Interviewer: How does the starting nanobody sit on its target, a HIT domain-containing protein from unclassified Candidatus Latescibacteria?

Target: MKRIYAPWRYEYLISAKKEDECLFCELAKGGDVRSKWILHRGKLWYVVLNIYPYTSGHIMVVCNRHIESFSELTPEENTEFMGLMSRSEKAIKKAYRPHGINVGANLGRSAGAGIVGHLHIHLVPRWHGDTNYMTAIGETRVVSEDLEESYEKLKSSF

Starting nanobody: QVQLQESGGGLVQAGGSLRLSCAASGRFISLYGMGWFRQAPGKEREFVAAIIPIDGSTKYVDSVKGRFTISRDNSKNTVYLEMNSLKPEDTAVYYCGAQFGNPSALTKPKYYDYWGQGTQVTVSS

Modelled complex:
């Protein structure tokens, strides 16, 4: 399998600078087929499967508001965020028992693709040897697990 | 909210060629995986080919490999199925499907969220 796409390219496509072009804003509204991968809706954040995951169980904690950085968060948003990060970690560990979890965000300008416009935080389950899996299938988020299976495992663990 | 319109079906003799088109519209359509399926009378809808929007990778059922080619024109939001060396067993109604966010299940019709109305392909011997 040939790689071609880096994670930042996917994030550019879904996290547009303009609110009316932003998939994350549309998902915050809810109520259509695109929301089917939402694992949890909080008051100020939601948790969603990454539809092009690096590994099985790759999820994102997404701010409801169209903001770009942690410095724009309200105290209430900060409080809920940390609670959801803790809950998401527990859900991943229960559902997948990974060897580790990478946690991170891309803030501001993405390389060559423009500006990532909507704050979201990745949680990526990791296993020893998953580099071989990614190398054999390419660098892209090619994962053998069905997203429906990932959804059921994680949803039941929230 | 996604709409899919197939075209290009028809009657062709064995060994002939057809090109099917699927015009797609809807918000965020560029993030949808697109697939072609077919259904012969009395049979279940079966996978033919699919294309992933992000990296352009393709998947085919074994019986069409080397004969069929799926492609996508992002500027027109249109997916094509080039069908060469057609056989009578390729006779079916061909459906275009769109699925949001499940590229690992491209071959399974139950995971597709939207379908076109279908276009008939008939291959005479």
């Amino acid at each position: 399998m040939k790689r071609i796409y880096a994670p930042w390219r996917y994030e550019y496509l879904i996290s547009a600078k303009k609110e009316d072009e932003c998939l994350f804003c549309e998902l915050a509204k809810g109520g259509d087929v695109r929301s089917k991968w939402i694992l949890h809706r909080g008051k100020l954040w939601y948790v969603v499967l990454n539809i092009y995951p690096y590994t099985s169980g790759h999820i994102m904690v997404v701010c409801n508001r169209h903001i770009e950085s942690f410095s724009e968060l309200t105290p209430e948003e900060n409080t809920e965020f940390m609670g959801l990060m803790s809950r998401s970690e527990k859900a991943i560990k229960k559902a997948y028992r990974p060897h580790g979890i990478n946690v991170g965000a891309n803030l501001g300008r993405s390389a060559g693709a423009g500006i990532v416009g909507h704050l979201h935080i990745h949680l990526v389950p990791r296993w020893h040897g998953d580099t071989n899996y990614m190398t054999a299938i390419g660098e892209t988020r090619v994962v053998s697990e069905d997203l429906e299976e990932s959804y059921e495992k994680l949803k039941s663990s929230f | 909210q996604v709409q899919l319109q197939e075209s290009g079906g028809g009657l062709v003799q064995a060994g002939g060629s057809l090109r099917l088109s699927c015009a797609a519209s809807g918000r965020f359509i560029s993030l949808y995986g697109m697939g072609w399926f077919r259904q012969a009378p009395g049979k279940e809808r079966e996978f033919v080919a699919a294309i992933i929007p992000i990296d352009g990778s393709t998947k085919y059922v074994d019986s069409v490999k080397g004969r069929f080619t799926i492609s996508r024109d992002n500027s027109k939001n249109t997916v094509y199925l080039e069908m060469n060396s057609l056989k009578p067993e390729d006779t079916a109604v061909y459906y275009c499907g769109a699925q949001f966010g499940n590229p690992s299940a491209l071959t399974k019709p139950k995971y597709y969220d939207y379908w076109g109305q279908g276009t008939q392909v008939t291959v005479s011997s």

Designer: Structures and binding verdicts alike are computed here, not measured. Numbering is sequential, with no antibody scheme. In CDR1, F28 lies against target E21, C22, L23, E26 and R34, and L31 against L13 and I14. CDR2 covers target Y52. In CDR3, F100 nestles among target L23, R34, W37 and I51, while D113 forms a salt bridge with K36.

Interviewer: What does F28->M/F100->Y do?

Designer: It is predicted to destabilize the complex severely, leaving no reliable pose. Both phenylalanines lean on target L23 and R34, so changing them together may unsettle that shared patch.

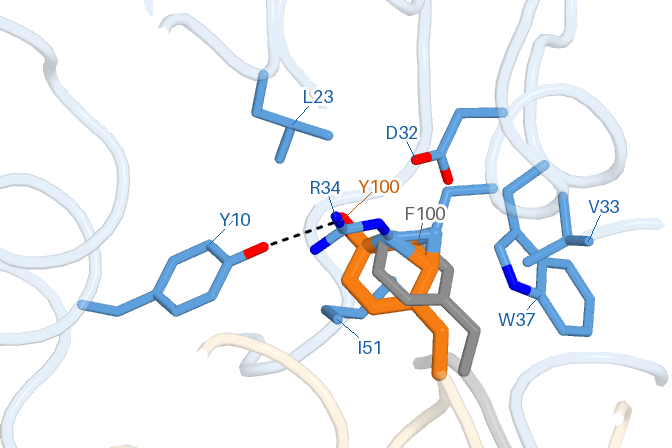
F100->Y near target L23, R34, W37 and I51, with the old side chain gray, the new one orange and target residues blue. Throughout, dashed lines are the polar contacts of just the one model drawn; the discussion ignores those that don't recur across predictions.

Interviewer: And N102->T/Y114->F, both in CDR3?

Designer: This candidate is predicted to destabilize the complex. F114 still touches target V33, but T102 meets I51 instead of W37 and L147, and binder P53 loses target Y52. The branched threonine may shift the loop, though it isn't tested alone.

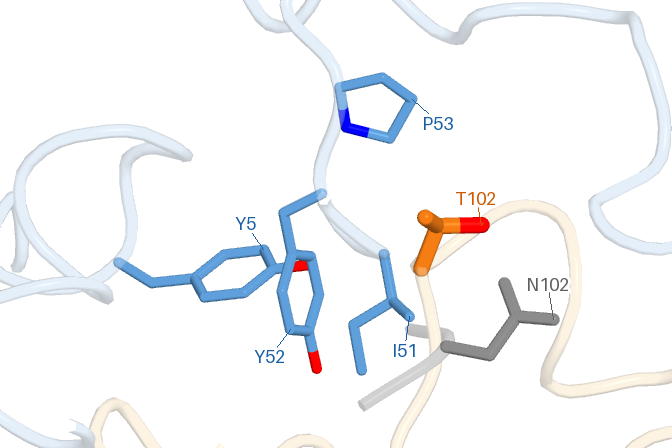
N102->T near target I51 and Y52, with the old binder laid onto the new pose.

Interviewer: How about I52->L/S104->E?

Designer: Strong destabilization is predicted, with no dependable placement. In the current lead, I52 rests on target Y52 and S104 hydrogen-bonds to the L147 backbone. Glutamate could be repelled by target E145 and D146, but the reshaped CDR2 side chain may also matter.

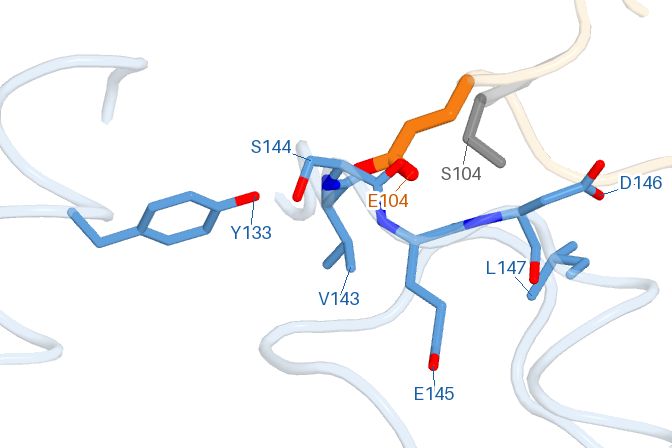
S104->E near target E145, D146 and L147, overlaid on the earlier pose.

Interviewer: What follows from D55->G/F100->L/S104->F?

Designer: The complex is predicted to be far less stable, and its arrangement is uncertain. Glycine removes the side chain touching target Y5, leucine replaces the ring beside W37, and phenylalanine puts bulk where a small hydroxyl bonded. Any could contribute.

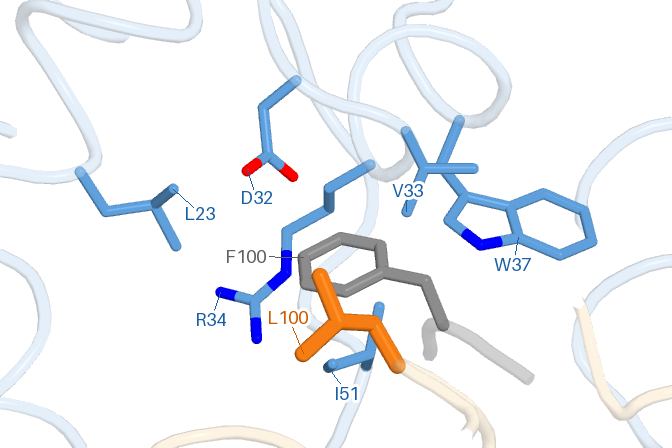
F100->L near target L23, R34, W37 and I51.

Interviewer: Take F28->M/L31->Y/F100->N.

Designer: These are predicted to destabilize the complex greatly, with no clear docking. Tyrosine may crowd the spot where L31 meets target L13 and I14, while small, polar asparagine seems a poor substitute for a ring against W37 and I51.

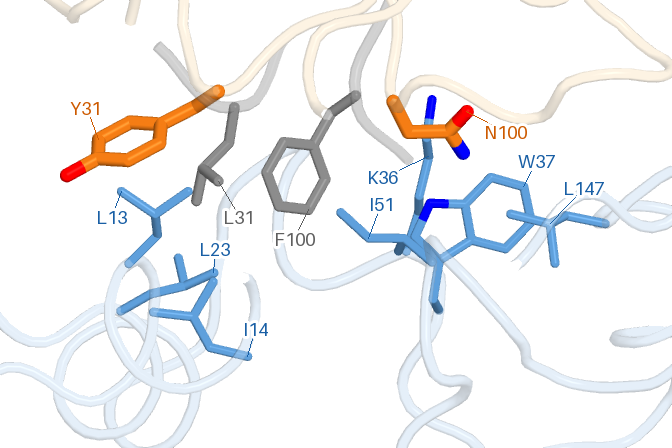
L31->Y/F100->N near target L13, I14, W37 and I51, overlaid on the earlier pose.

Interviewer: What about F28->N/Y32->V/D55->G?

Designer: The prediction is heavy destabilization and an unresolved pose. Binder F28 and Y32 both lie against target R34, and D55 against Y5. Shrinking all three probably removes too much packing surface.

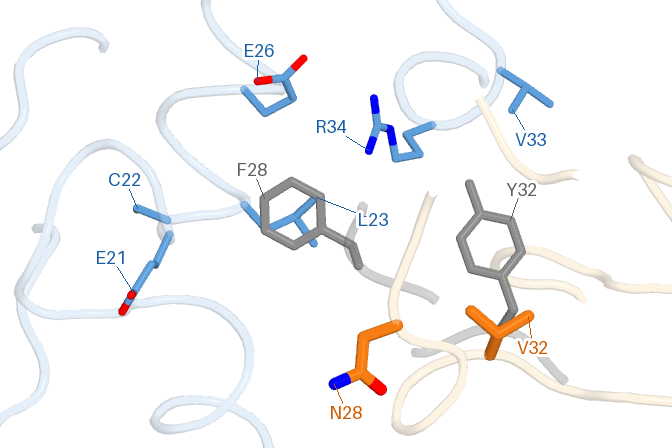
F28->N/Y32->V near target L23, E26 and R34, overlaid on the earlier pose.

Interviewer: How does S30->Y/F100->Y fare?

Designer: It is predicted to stabilize the complex and becomes the current lead. Y100 loses target L23 but keeps R34, W37, I51 and the backbone hydrogen bond to W37. Y30 grazes target L13, where serine had no steady contact. These small changes don't explain the gain, but tyrosine at 100 is evidently acceptable in this company.

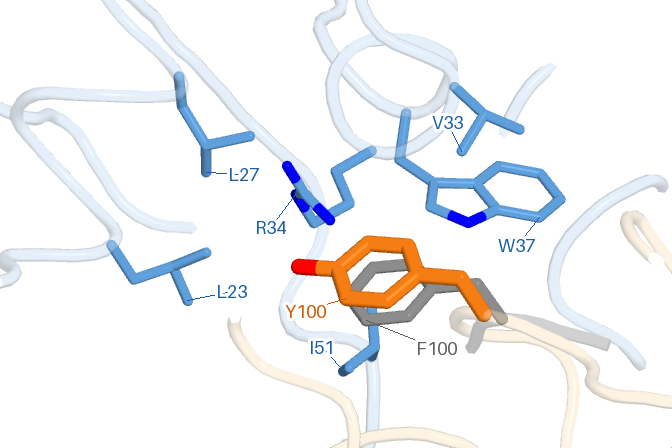
F100->Y near target L23, R34, W37 and I51.

Interviewer: On that background, F28->M/K108->R/Y111->S?

Designer: Further stabilization is predicted, so all three carry forward. R108 forms a salt bridge with target D146, where lysine made no lasting contact. Flexible M28 keeps target E21, C22, L23 and E26 but releases R34, while binder Y32 gains V33 and R34. S111 gives up target E148 and just brushes K36, and binder R27 and L31 lose backbone hydrogen bonds.

The salt bridge plausibly helps, though it isn't isolated. M28 and Y100, unfavorable together in the starting design, now coexist, so context matters.

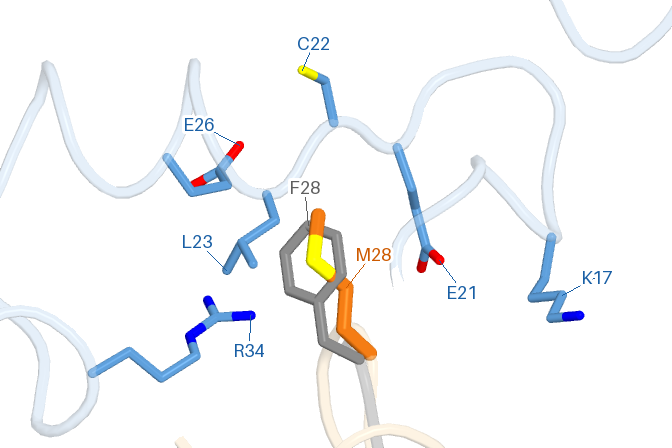
F28->M near target E21, C22, L23, E26 and R34.

Interviewer: What happens with R27->S/Q99->L/S104->T?

Designer: The candidate is predicted to stabilize the complex, making it the current lead. S27 only skims target E21 and R34, surrendering a salt bridge with E26 but perhaps relieving repulsion from R34. Position 99 gains a faint touch on target K36. T104 hydrogen-bonds to target D146, where serine bonded to the E145 and D146 backbone. Binder L31 also regains its backbone bond to target Y52. No single mutation can take the credit.

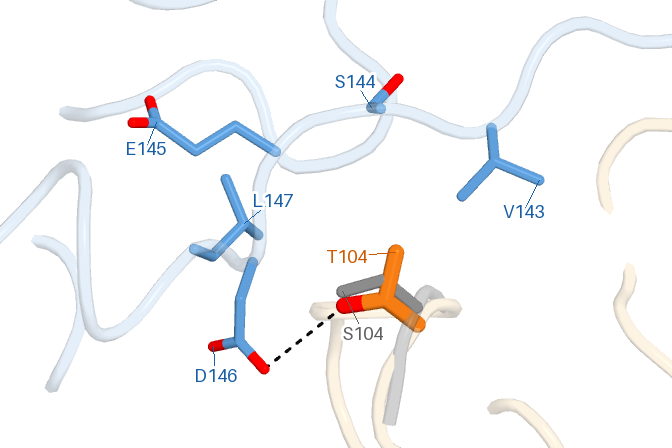
S104->T near target E145, D146 and L147.

Interviewer: And Y30->S/Y100->L?

Designer: That is predicted to destabilize the complex sharply. Y30 rests on target K17 in the current lead, whereas serine scarcely reaches L13. L100 retains the backbone bond to target W37 but stops packing against it. Binder Y32 also loses target R34, and P103 loses Y52. The two rings may help seat the neighboring residues.

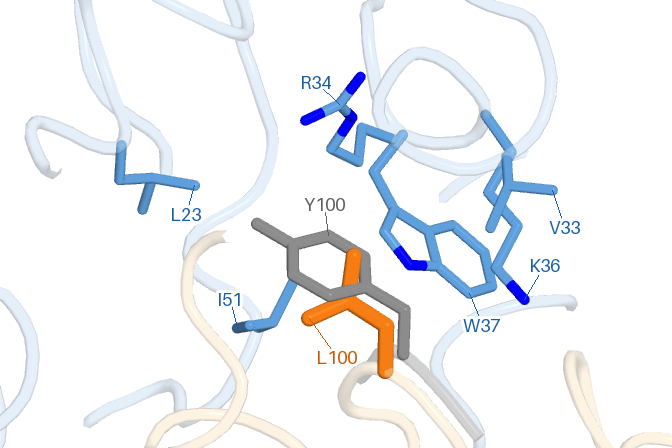
Y100->L near target R34, W37 and I51.

Interviewer: Where does L31->F/Y32->N/R108->N lead?

Designer: To a large predicted destabilization, without a credible pose. L31 fits against target L13, I14 and L23, where phenylalanine may be too bulky. The asparagines remove the ring lying on target R34 and the charge paired with D146.

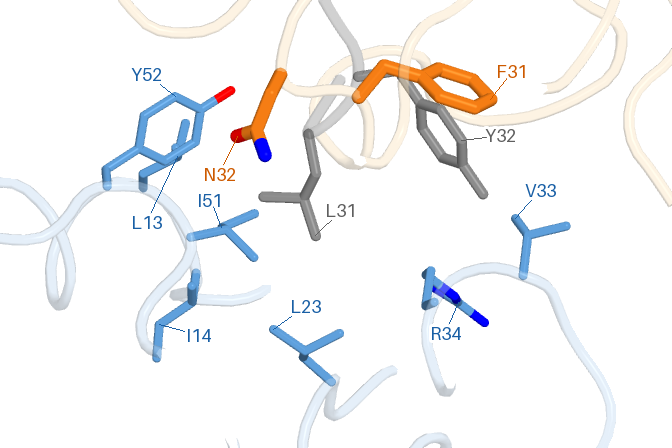
L31->F/Y32->N near target L13, I14, L23 and R34, overlaid on the earlier pose.

Interviewer: Suppose it's L31->F/Y32->L/I54->R.

Designer: The complex is again predicted to be greatly destabilized, with no settled geometry. Besides the changes against target L13 and R34, arginine replaces an isoleucine tucked against R9, L13 and Y52. A positive charge beside R9 could be costly.

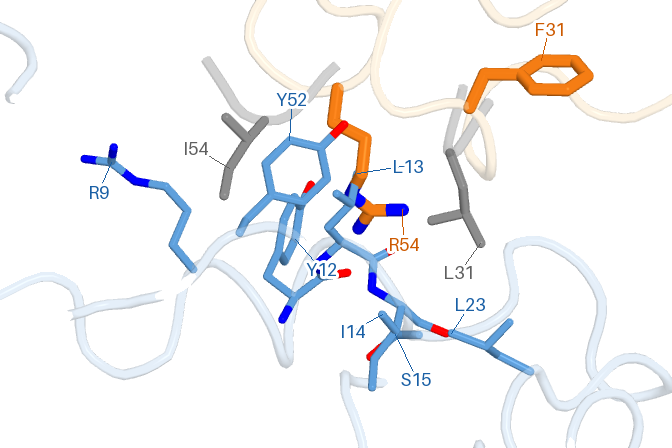
I54->R/L31->F near target R9, L13, I14 and Y52, overlaid on the earlier pose.

Interviewer: What of P53->S/D55->E/Y100->F?

Designer: Together they are predicted to destabilize the complex severely, and no trustworthy pose emerges. Serine removes the rigid proline lying on target Y52, while D55 only grazed R9 and R141. Phenylalanine at 100 sat well against target W37 in the starting design, so CDR2 is a reasonable but unproven suspect.

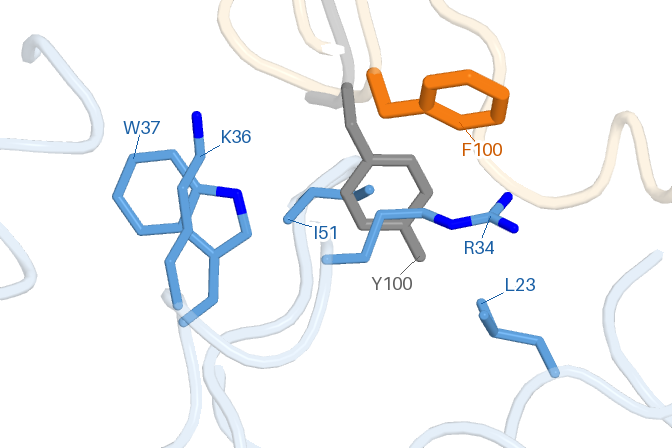
Y100->F near target R34, W37 and I51.

Interviewer: How does Y30->E/L31->I/Y100->L compare?

Designer: It is predicted to be much less stable, with the binder's position in doubt. Glutamate might pair with target K17 but lacks the ring resting there. Isoleucine branches differently against target L13, I14 and L23, and leucine again removes the aromatic beside W37.

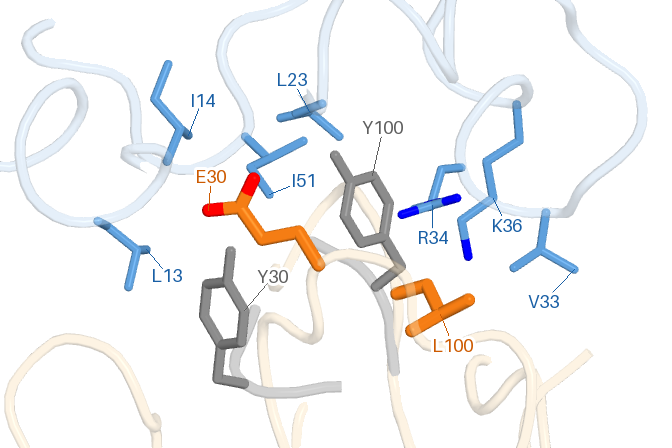
Y30->E/Y100->L near target L13, R34 and I51, overlaid on the earlier pose.

Interviewer: And S27->Y/I54->M/Y114->E?

Designer: Destabilization is predicted. Y27 gains packing on target E21, E26 and R34, plus hydrogen bonds to C22 and R34. However, M54 keeps L13 while losing R9 and Y52, E114 leaves V33, and binder T104 loses its bond to D146. Those losses apparently outweigh the added contacts.

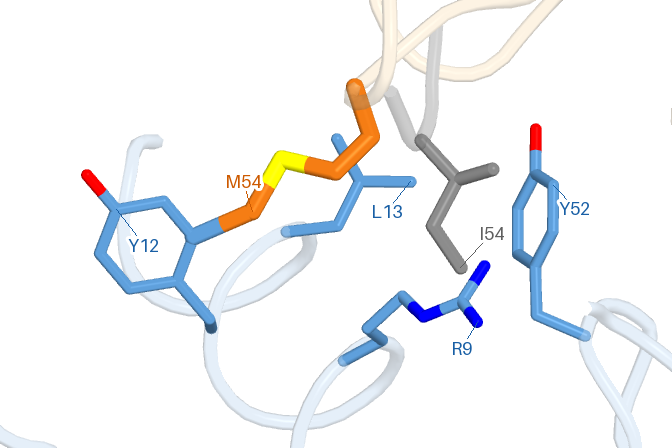
I54->M near target R9, L13 and Y52.

Interviewer: Which design is best overall?

Designer: The one carrying R27->S/F28->M/S30->Y/Q99->L/F100->Y/S104->T/K108->R/Y111->S. It is predicted to form a far more stable complex than the start, with a confidently modelled interface.

Its sequence: QVQLQESGGGLVQAGGSLRLSCAASGSMIYLYGMGWFRQAPGKEREFVAAIIPIDGSTKYVDSVKGRFTISRDNSKNTVYLEMNSLKPEDTAVYYCGALYGNPTALTRPKSYDYWGQGTQVTVSS

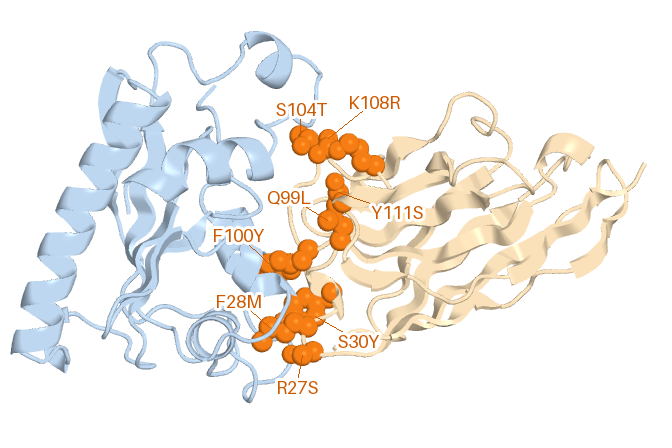
The whole final complex, with the target pale blue, the binder pale orange and side chains differing from the start as orange spheres.

Interviewer: So what does this target want from a binder?

Designer: The predictions favor an aromatic at binder position 100 against target R34, W37 and I51. In CDR1, they favor methionine or phenylalanine at 28 by target L23, leucine at 31 against L13 and I14, and tyrosines at 30 and 32 on K17 and R34. Binder P53, I54 and P103 supply nonpolar cover for target Y52. Around target D146, the preference is polar: N102, a small hydroxyl at 104 and arginine at 108. Binder D113 pairs with target K36, and a ring at 114 covers V33.

The mutations come in groups, so the cautions are inferences. The predictions disfavor losing the rings at 32 and 100, enlarging or rebranching L31, loosening CDR2's hold on target Y52, and putting bulk or negative charge at 104.